Our target is a DM13 domain-containing protein, with this sequence: MNGHKQFYRLSLLILFLNIAVNANAQADKTLYQGAFEADSYFTTFEGSWKIVQNDEQLYVVLGNDFKAKKAPDLQIFLSKLVLDDINGKNAASKGAPLLVAKLDTFKGNARYKIPGNPDLSLYRSIIIHCVEYSKLWGGANLK

We start from this nanobody, numbered sequentially along its chain: DVQLQASGGGSVQAGGSLRLSCVASQNLSDFDVVGWYRQVPGSQRERVALIIDRYIIYAGSVEGRFTISRDNAKNSIYLQMNNLKPEDSAVYYCRAWSGVYYWGQGTQVTVSS

This is the structural model for those sequences.
């Protein structure tokens, strides 16, 4: 008699609950990944990184193996230069690099929203650079 | 409770040399950045030299004349100042950073022409 409508109503309720739960669990899509190459002056700069997409937003994700020598003004950039062409004098100024974030942790996992919705094909590298001291910590080419 | 004790200031004639020392109350390895600043009365403190890991940075006005170094066994940071000029006259401060800044007391350097 009404069991057919009851099944549809129950299924709809389960679907709404699953949609709400699944919206909180959406997985990252990895677009780029690698390991950092350190500038020769630093004995502590290493670890894995990813650029991921989640729900139409881009993020830089630092791995659990991330370590960086601390400084007050370390910043993450996407650069239009390949890593070999970047130095402390040009890292923040040449080719309109995209500032992603200022580091607030220097060890372990971290996640930073990439501002805007940039066309990642325009960028050649990810770098960590101290703006205050005009010194590159290191980076990696996006490949 | 971190203490930095600067010493070695004094009066010299232009062209002379001085060596500043700064003794820390704890291991230098506890700090991420160490260095020297200076201040002329009525001005802001300015950076003179810093050590960050193996990287050393100097102010352009002192590069080639001043040498920063450290001795971890003595918990000491040094500034060797050669070919001193009257414009180097200032109070010199050592500074350490480990998430927050720690300042030493100043030591006066006076260079006469």
């Amino acid at each position: 008699m009404n069991g057919h409508k009851q099944f549809y109503r129950l299924s709809l309720l389960i679907l709404f609950l699953n949609i709400a739960v699944n919206a909180n669990a959406q997985a990252d899509k990895t677009l780029y990944q690698g390991a950092f190459e350190a500038d020769s002056y630093f004995t502590t700069f290493e670890g894995s990184w990813k650029i991921v997409q989640n729900d139409e937003q881009l993020y830089v994700v630092l791995g659990n193996d991330f370590k960086a020598k601390k400084a007050p003004d370390l910043q993450i950039f996407l650069s239009k230069l390949v890593l070999d062409d970047i130095n402390g004098k040009n890292a923040a100024s040449k080719g309109a690099p995209l500032l992603v974030a200022k580091l607030d942790t220097f060890k372990g996992n971290a996640r930073y929203k990439i501002p805007g919705n940039p066309d990642l094909s325009l960028y050649r590298s990810i770098i960590i650079h101290c703006v205050e001291y005009s010194k590159l910590w290191g980076g990696a080419n996006l490949k | 409770d971190v203490q930095l004790q600067a010493s070695g200031g004094g009066s010299v004639q232009a062209g002379g040399s001085l060596r500043l020392s700064c003794v820390a109350s704890q291991n230098l390895s506890d700090f991420d950045v160490v260095g020297w600043y200076r201040q002329v009365p009525g001005s802001q403190r300015e950076r003179v030299a810093l050590i960050i890991d193996r990287y050393i940075i100097y102010a352009g006005s002192v590069e080639g004349r001043f040498t920063i170094s450290r001795d971890n066994a003595k918990n000491s940071i040094y500034l060797q100042m050669n070919n001193l000029k009257p414009e180097d006259s200032a109070v010199y401060y050592c500074r350490a950073w480990s998430g927050v800044y720690y300042w030493g007391q100043g030591t006066q350097v006076t260079v006469s022409s």

All the structures and outcomes here come from computation, not from experiment.

## Trial 1: Leu50

We begin in the binder's CDR2 with Leu50 to Val, and the predicted grip on the target tightens. Both side chains rest against the target's Tyr133. What is new lies elsewhere: the binder's Tyr101 gains a hydrogen bond to target Glu132. Perhaps the shorter valine lets the surfaces settle together more comfortably. This variant becomes our reference, the best design so far, on which we build.

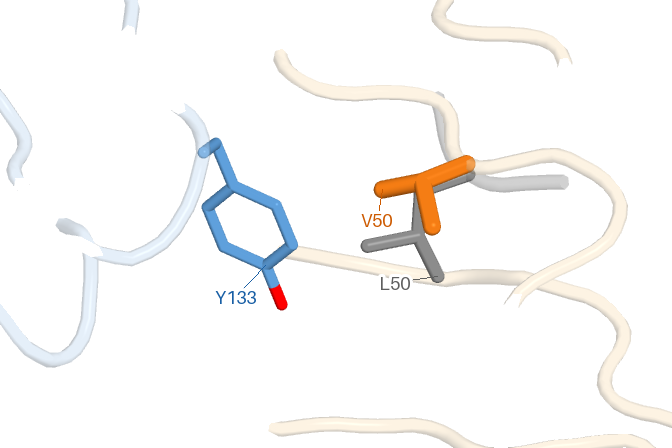
Leu50 to Val beside target Tyr133, with the old side chain gray, the new one orange and the target blue. Dashes in these pictures mark polar contacts in a single prediction; the discussion ignores those that don't recur across predictions.

## Trial 2: Tyr101

Under Tyr101 to Asn, in CDR3, the interface is expected to become much weaker. The tyrosine lies against target Pro72 while bonding to Glu132. Asparagine, probably too short to bridge that gap, makes no lasting contact, and some CDR2 contacts fall away too. We keep the tyrosine.

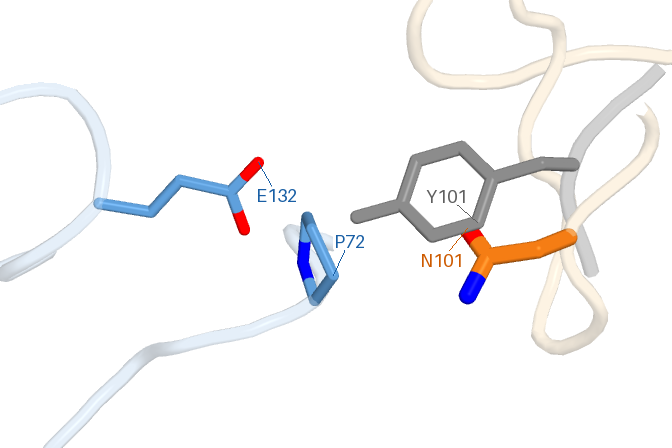
Tyr101 to Asn, with target Pro72 and Glu132.

## Trial 3: Tyr55

With Tyr55 to Glu, in CDR2, the modelled complex seems far more loosely bound. The ring sits against the target's Tyr41, Phe42 and Lys135, whereas the glutamate variant cannot be placed reliably. You might expect an acid to suit that lysine, but this patch apparently prefers a broad ring. The reference stands.

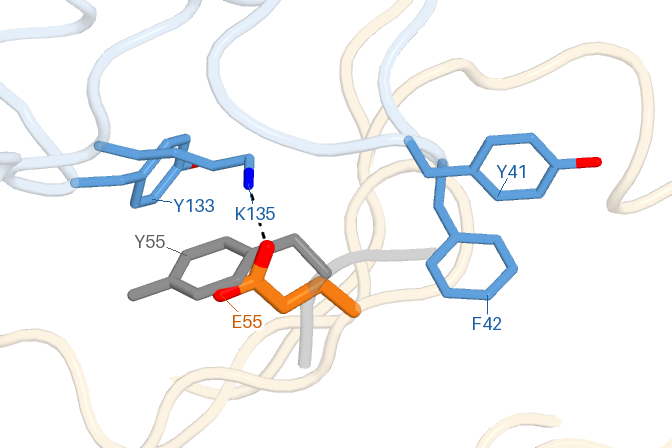
Tyr55 to Glu among target Tyr41, Phe42, Tyr133 and Lys135.

## Trial 4: Ile52 and Asp53

Now Ile52 to Ser together with Asp53 to Arg: a much worse binder, by prediction. In the reference, Ile52 touches target Tyr133 and Trp137, while Asp53 meets Phe42 and Lys69 and hydrogen-bonds to Thr43. The variant has no trustworthy pose. Lost hydrophobic contact could be responsible, as could a bulky positive charge near Lys69, and we cannot separate them. Neither mutation stays.

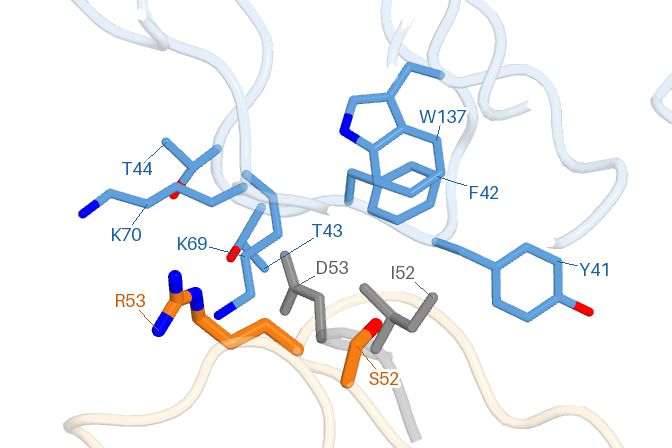
Ile52 to Ser and Asp53 to Arg, overlaid on the reference pose near target Phe42, Thr43, Lys69 and Trp137.

## Trial 5: Asp53

The computed grip of the Asp53 to Thr variant neither tightens nor loosens appreciably. Threonine stays against target Phe42 and Lys69 and adds Trp137, but gives up the hydrogen bonds to Thr43. The binder's Arg54 also lets go of target Tyr41. New contacts, including binder Trp97 against target Phe106, may balance these losses. We stay with aspartate.

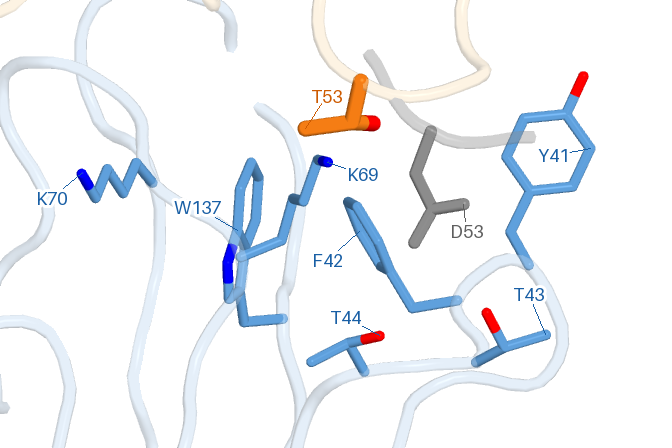
Asp53 to Thr near target Phe42, Thr43, Lys69 and Trp137.

## Trial 6: Tyr55

Under Tyr55 to Gly, the interface is predicted to weaken sharply. Glycine leaves no side chain for the target's Tyr41, Phe42 and Lys135, and no dependable binding arrangement emerges. Since no charge is introduced this time, losing the ring may be damaging in itself, though added backbone flexibility could contribute. We discard it.

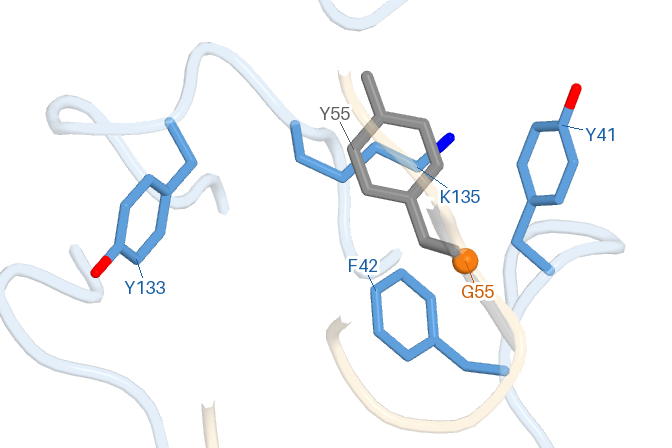
Tyr55 to Gly, with target Tyr41, Phe42, Tyr133 and Lys135.

## Trial 7: Val33 and Asp53

With Val33 to Ser in CDR1 and Asp53 to Ala in CDR2, the modelled complex seems more loosely bound. Serine keeps valine's contact with target Tyr133 and adds a hydrogen bond to it. Alanine, however, loses the target's Phe42 and Thr43 and only grazes Lys69. Either mutation could carry the cost, and we take neither forward.

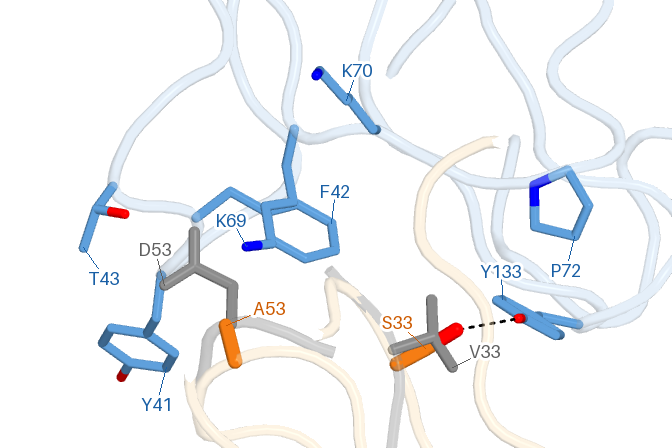
Val33 to Ser and Asp53 to Ala near target Phe42, Thr43, Lys69 and Tyr133.

## Trial 8: Ile52

Ile52 to Ala, on its own: a far worse predicted binder. Isoleucine lies against the aromatic rings of target Tyr133 and Trp137, and once it is trimmed to a methyl group, the binder finds no convincing position. This suggests that hydrophobic bulk matters here, so isoleucine stays.

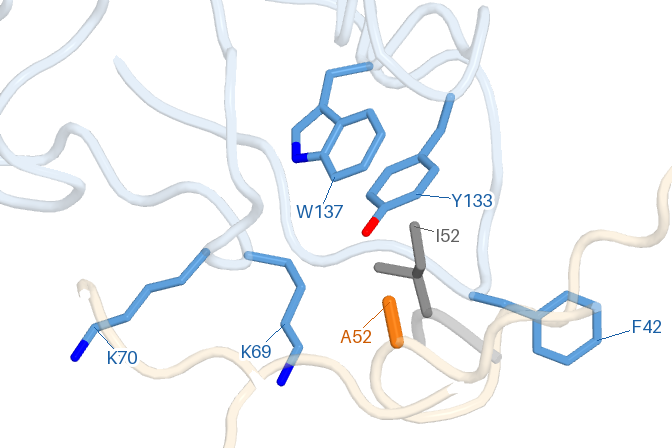
Ile52 to Ala near target Phe42, Tyr133 and Trp137.

## Trial 9: Tyr55

The grip of the Tyr55 to Trp variant is predicted to tighten. Tryptophan retains the target's Tyr41 and Lys135 and exchanges Phe42 for Tyr133. Meanwhile, the binder's Tyr101 gains a hydrogen bond to that same Tyr133. The larger ring system plausibly covers more of these aromatic residues and the lysine's hydrocarbon stem. Our reference now carries Val50 and Trp55.

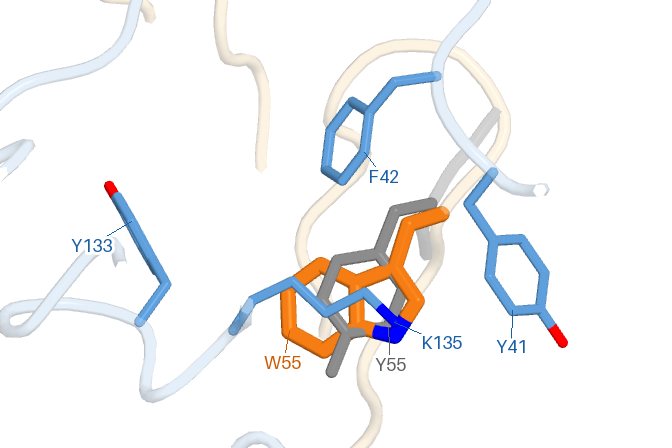
Tyr55 to Trp among target Tyr41, Phe42, Tyr133 and Lys135.

## Trial 10: Trp55 and Trp97

Under Trp55 to Asn plus Trp97 to Leu, the computed interface becomes much weaker. In the reference, Trp55 covers target Tyr41, Tyr133 and Lys135, and Trp97, in CDR3, lies along Lys70, Ala71 and Pro72. Without these rings, the binder's placement is uncertain. Both may be anchors, but this trial cannot apportion the loss. We keep both tryptophans.

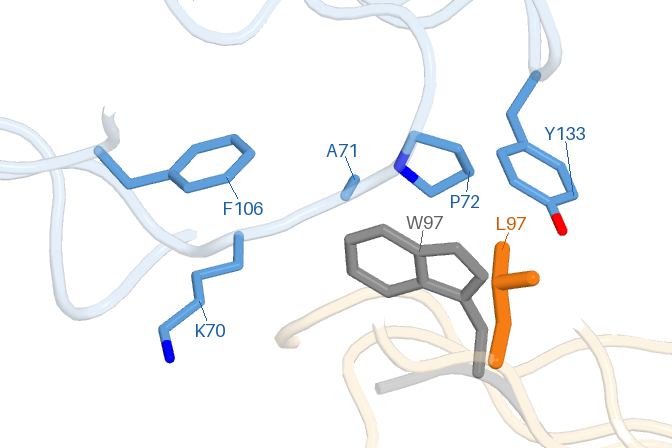
Trp97 to Leu, overlaid on the reference pose near target Lys70, Ala71, Pro72 and Phe106.

## Trial 11: Trp55

With Trp55 to Phe, the predicted complex seems more loosely bound. Phenylalanine still meets target Tyr41 and Lys135 but no longer reaches Tyr133, which also loses its hydrogen bond from binder Tyr101. A smaller ring appears sufficient to hold a pose without matching tryptophan, so the reference is unchanged.

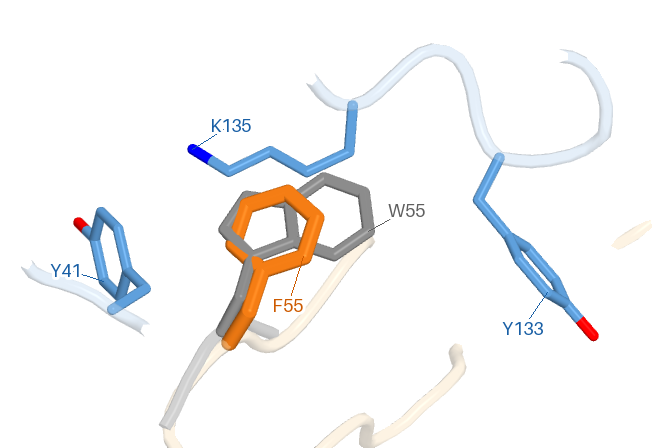
Trp55 to Phe, with target Tyr41, Tyr133 and Lys135.

## Trial 12: Val50

Val50 to Ala: essentially no change in predicted binding. Alanine still touches target Tyr133, which gains a contact from binder Ile57 and loses the hydrogen bond from binder Tyr101. It seems either small side chain suits this spot better than leucine. We continue with valine.

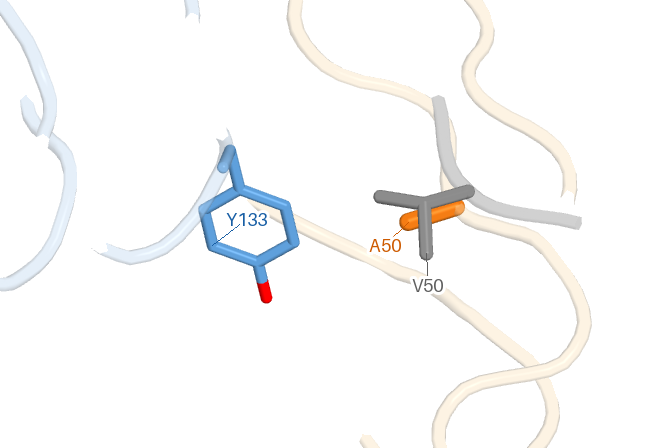
Val50 to Ala beside target Tyr133.

## Trial 13: Val33

The modelled grip of the Val33 to Thr variant loosens. Threonine is about valine's size, and its hydroxyl bonds to target Tyr133. But the contact with target Ala71 goes, and binder Asp53 loses packing against the target's Phe42 and Thr43. An added hydrogen bond need not be a net gain, perhaps because burying a hydroxyl means stripping away its water. Valine remains.

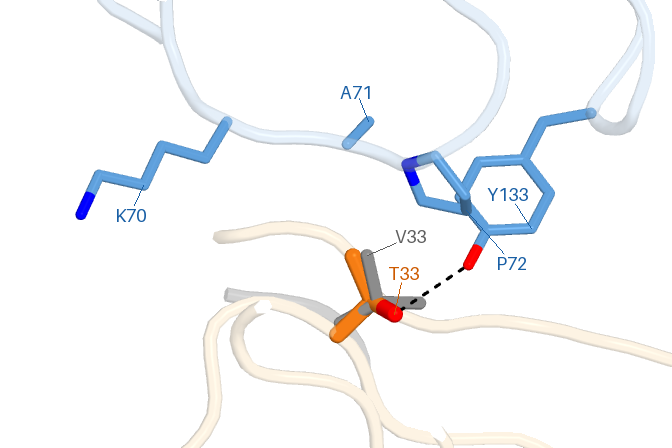
Val33 to Thr among target Lys70, Ala71, Pro72 and Tyr133.

## Trial 14: Arg54

Under Arg54 to Val, in CDR2, the interface is expected to become weaker. Arg54 hydrogen-bonds to the target backbone at Ser40 and Tyr41 and leans on Tyr41 and Thr43. Valine touches only Phe42, and neighbouring binder Asp53 loses its bond to the Thr43 backbone. A side chain that branches so close to the backbone may fit this turn poorly. We set it aside.

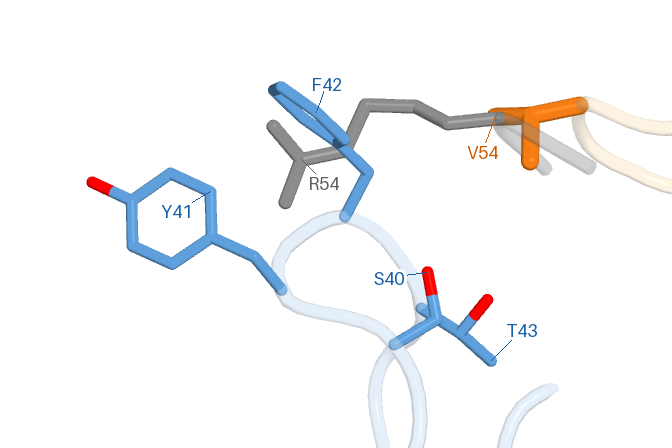
Arg54 to Val along target Ser40, Tyr41, Phe42 and Thr43.

## Trial 15: Asp53 and Arg54

With Asp53 to Ser and Arg54 to Gly, the modelled complex seems far more tightly bound. The old hydrogen bonds to target Ser40, Tyr41 and Thr43 disappear, as does the salt bridge from binder Asp32 to target Lys69. Serine instead bonds to the backbone of target Phe42, a residue the glycine only brushes.

Notice the neighbours, though. Binder Trp55 leaves target Tyr41 and picks up Ser40 and Phe42, while binder Val33 shifts from target Ala71 to Pro72. A slimmer, more flexible turn may let the tryptophan seat better, although we cannot credit either mutation alone. Both enter the reference.

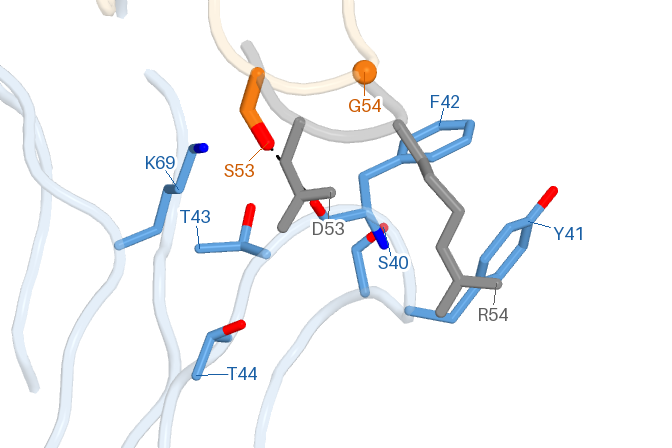
Asp53 to Ser and Arg54 to Gly near target Ser40, Tyr41, Phe42 and Thr43.

## Trial 16: Trp55

Trp55 to Tyr, in this altered loop: a worse binder, as computed. Tryptophan here spans target Ser40, Phe42, Thr43, Lys135 and Trp137. Tyrosine keeps Phe42 and Lys135 and hydrogen-bonds to Ser40, but misses Thr43 and Trp137. Binder Ser53 also switches its hydrogen bond from target Phe42 to Thr43. Broad coverage seems worth more than the hydroxyl, and tryptophan stays.

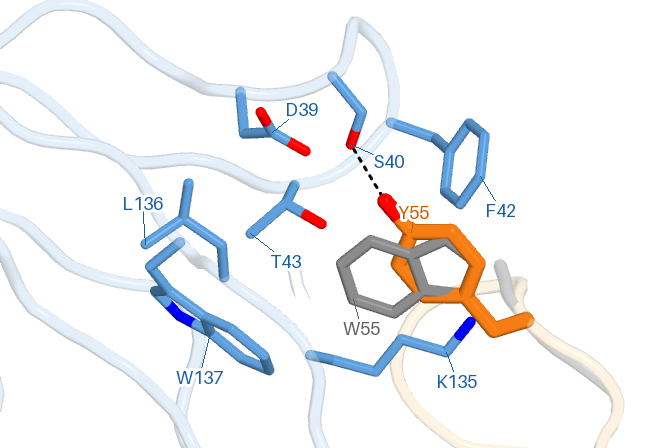
Trp55 to Tyr near target Ser40, Phe42, Thr43, Lys135 and Trp137.

## What this target wants

The best design, then, comes from trial 15 and is predicted to bind far better than the start. It carries Leu50 to Val, Asp53 to Ser, Arg54 to Gly and Tyr55 to Trp.

Here is its sequence: DVQLQASGGGSVQAGGSLRLSCVASQNLSDFDVVGWYRQVPGSQRERVAVIISGWIIYAGSVEGRFTISRDNAKNSIYLQMNNLKPEDSAVYYCRAWSGVYYWGQGTQVTVSS

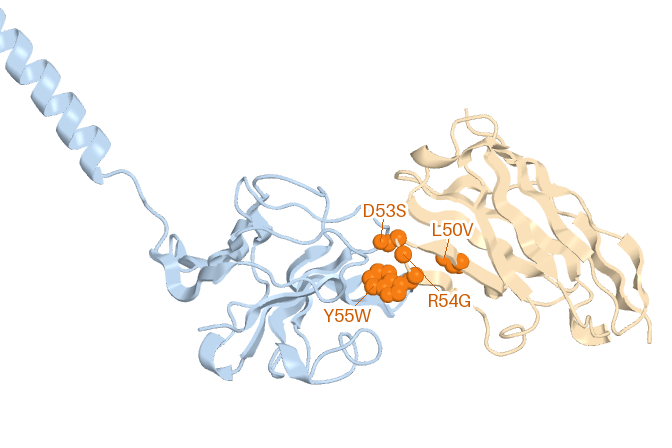
The final complex, with the target pale blue, the binder pale orange and the changed side chains as orange spheres.

The predictions favor nonpolar side chains around the target's Tyr133: valine at binder position 33, a small residue at 50, and isoleucine at 52, which also reaches target Trp137. At 55 they favor a large aromatic, with tryptophan ahead of tyrosine and phenylalanine, preceded by the compact pair Ser53 and Gly54.

In CDR3, they favor keeping Tyr101 against target Pro72 and Glu132. The binder's Trp97 covers target Lys70 through Pro72, and its Arg95 forms a salt bridge with target Glu132, though neither is tested alone.

They disfavor shrinking binder positions 52, 55 or 101, putting a hydroxyl at 33, or placing valine at 54. Overall, well-fitted hydrophobic and aromatic surfaces seem to serve predicted binding here better than simply adding hydrogen bonds.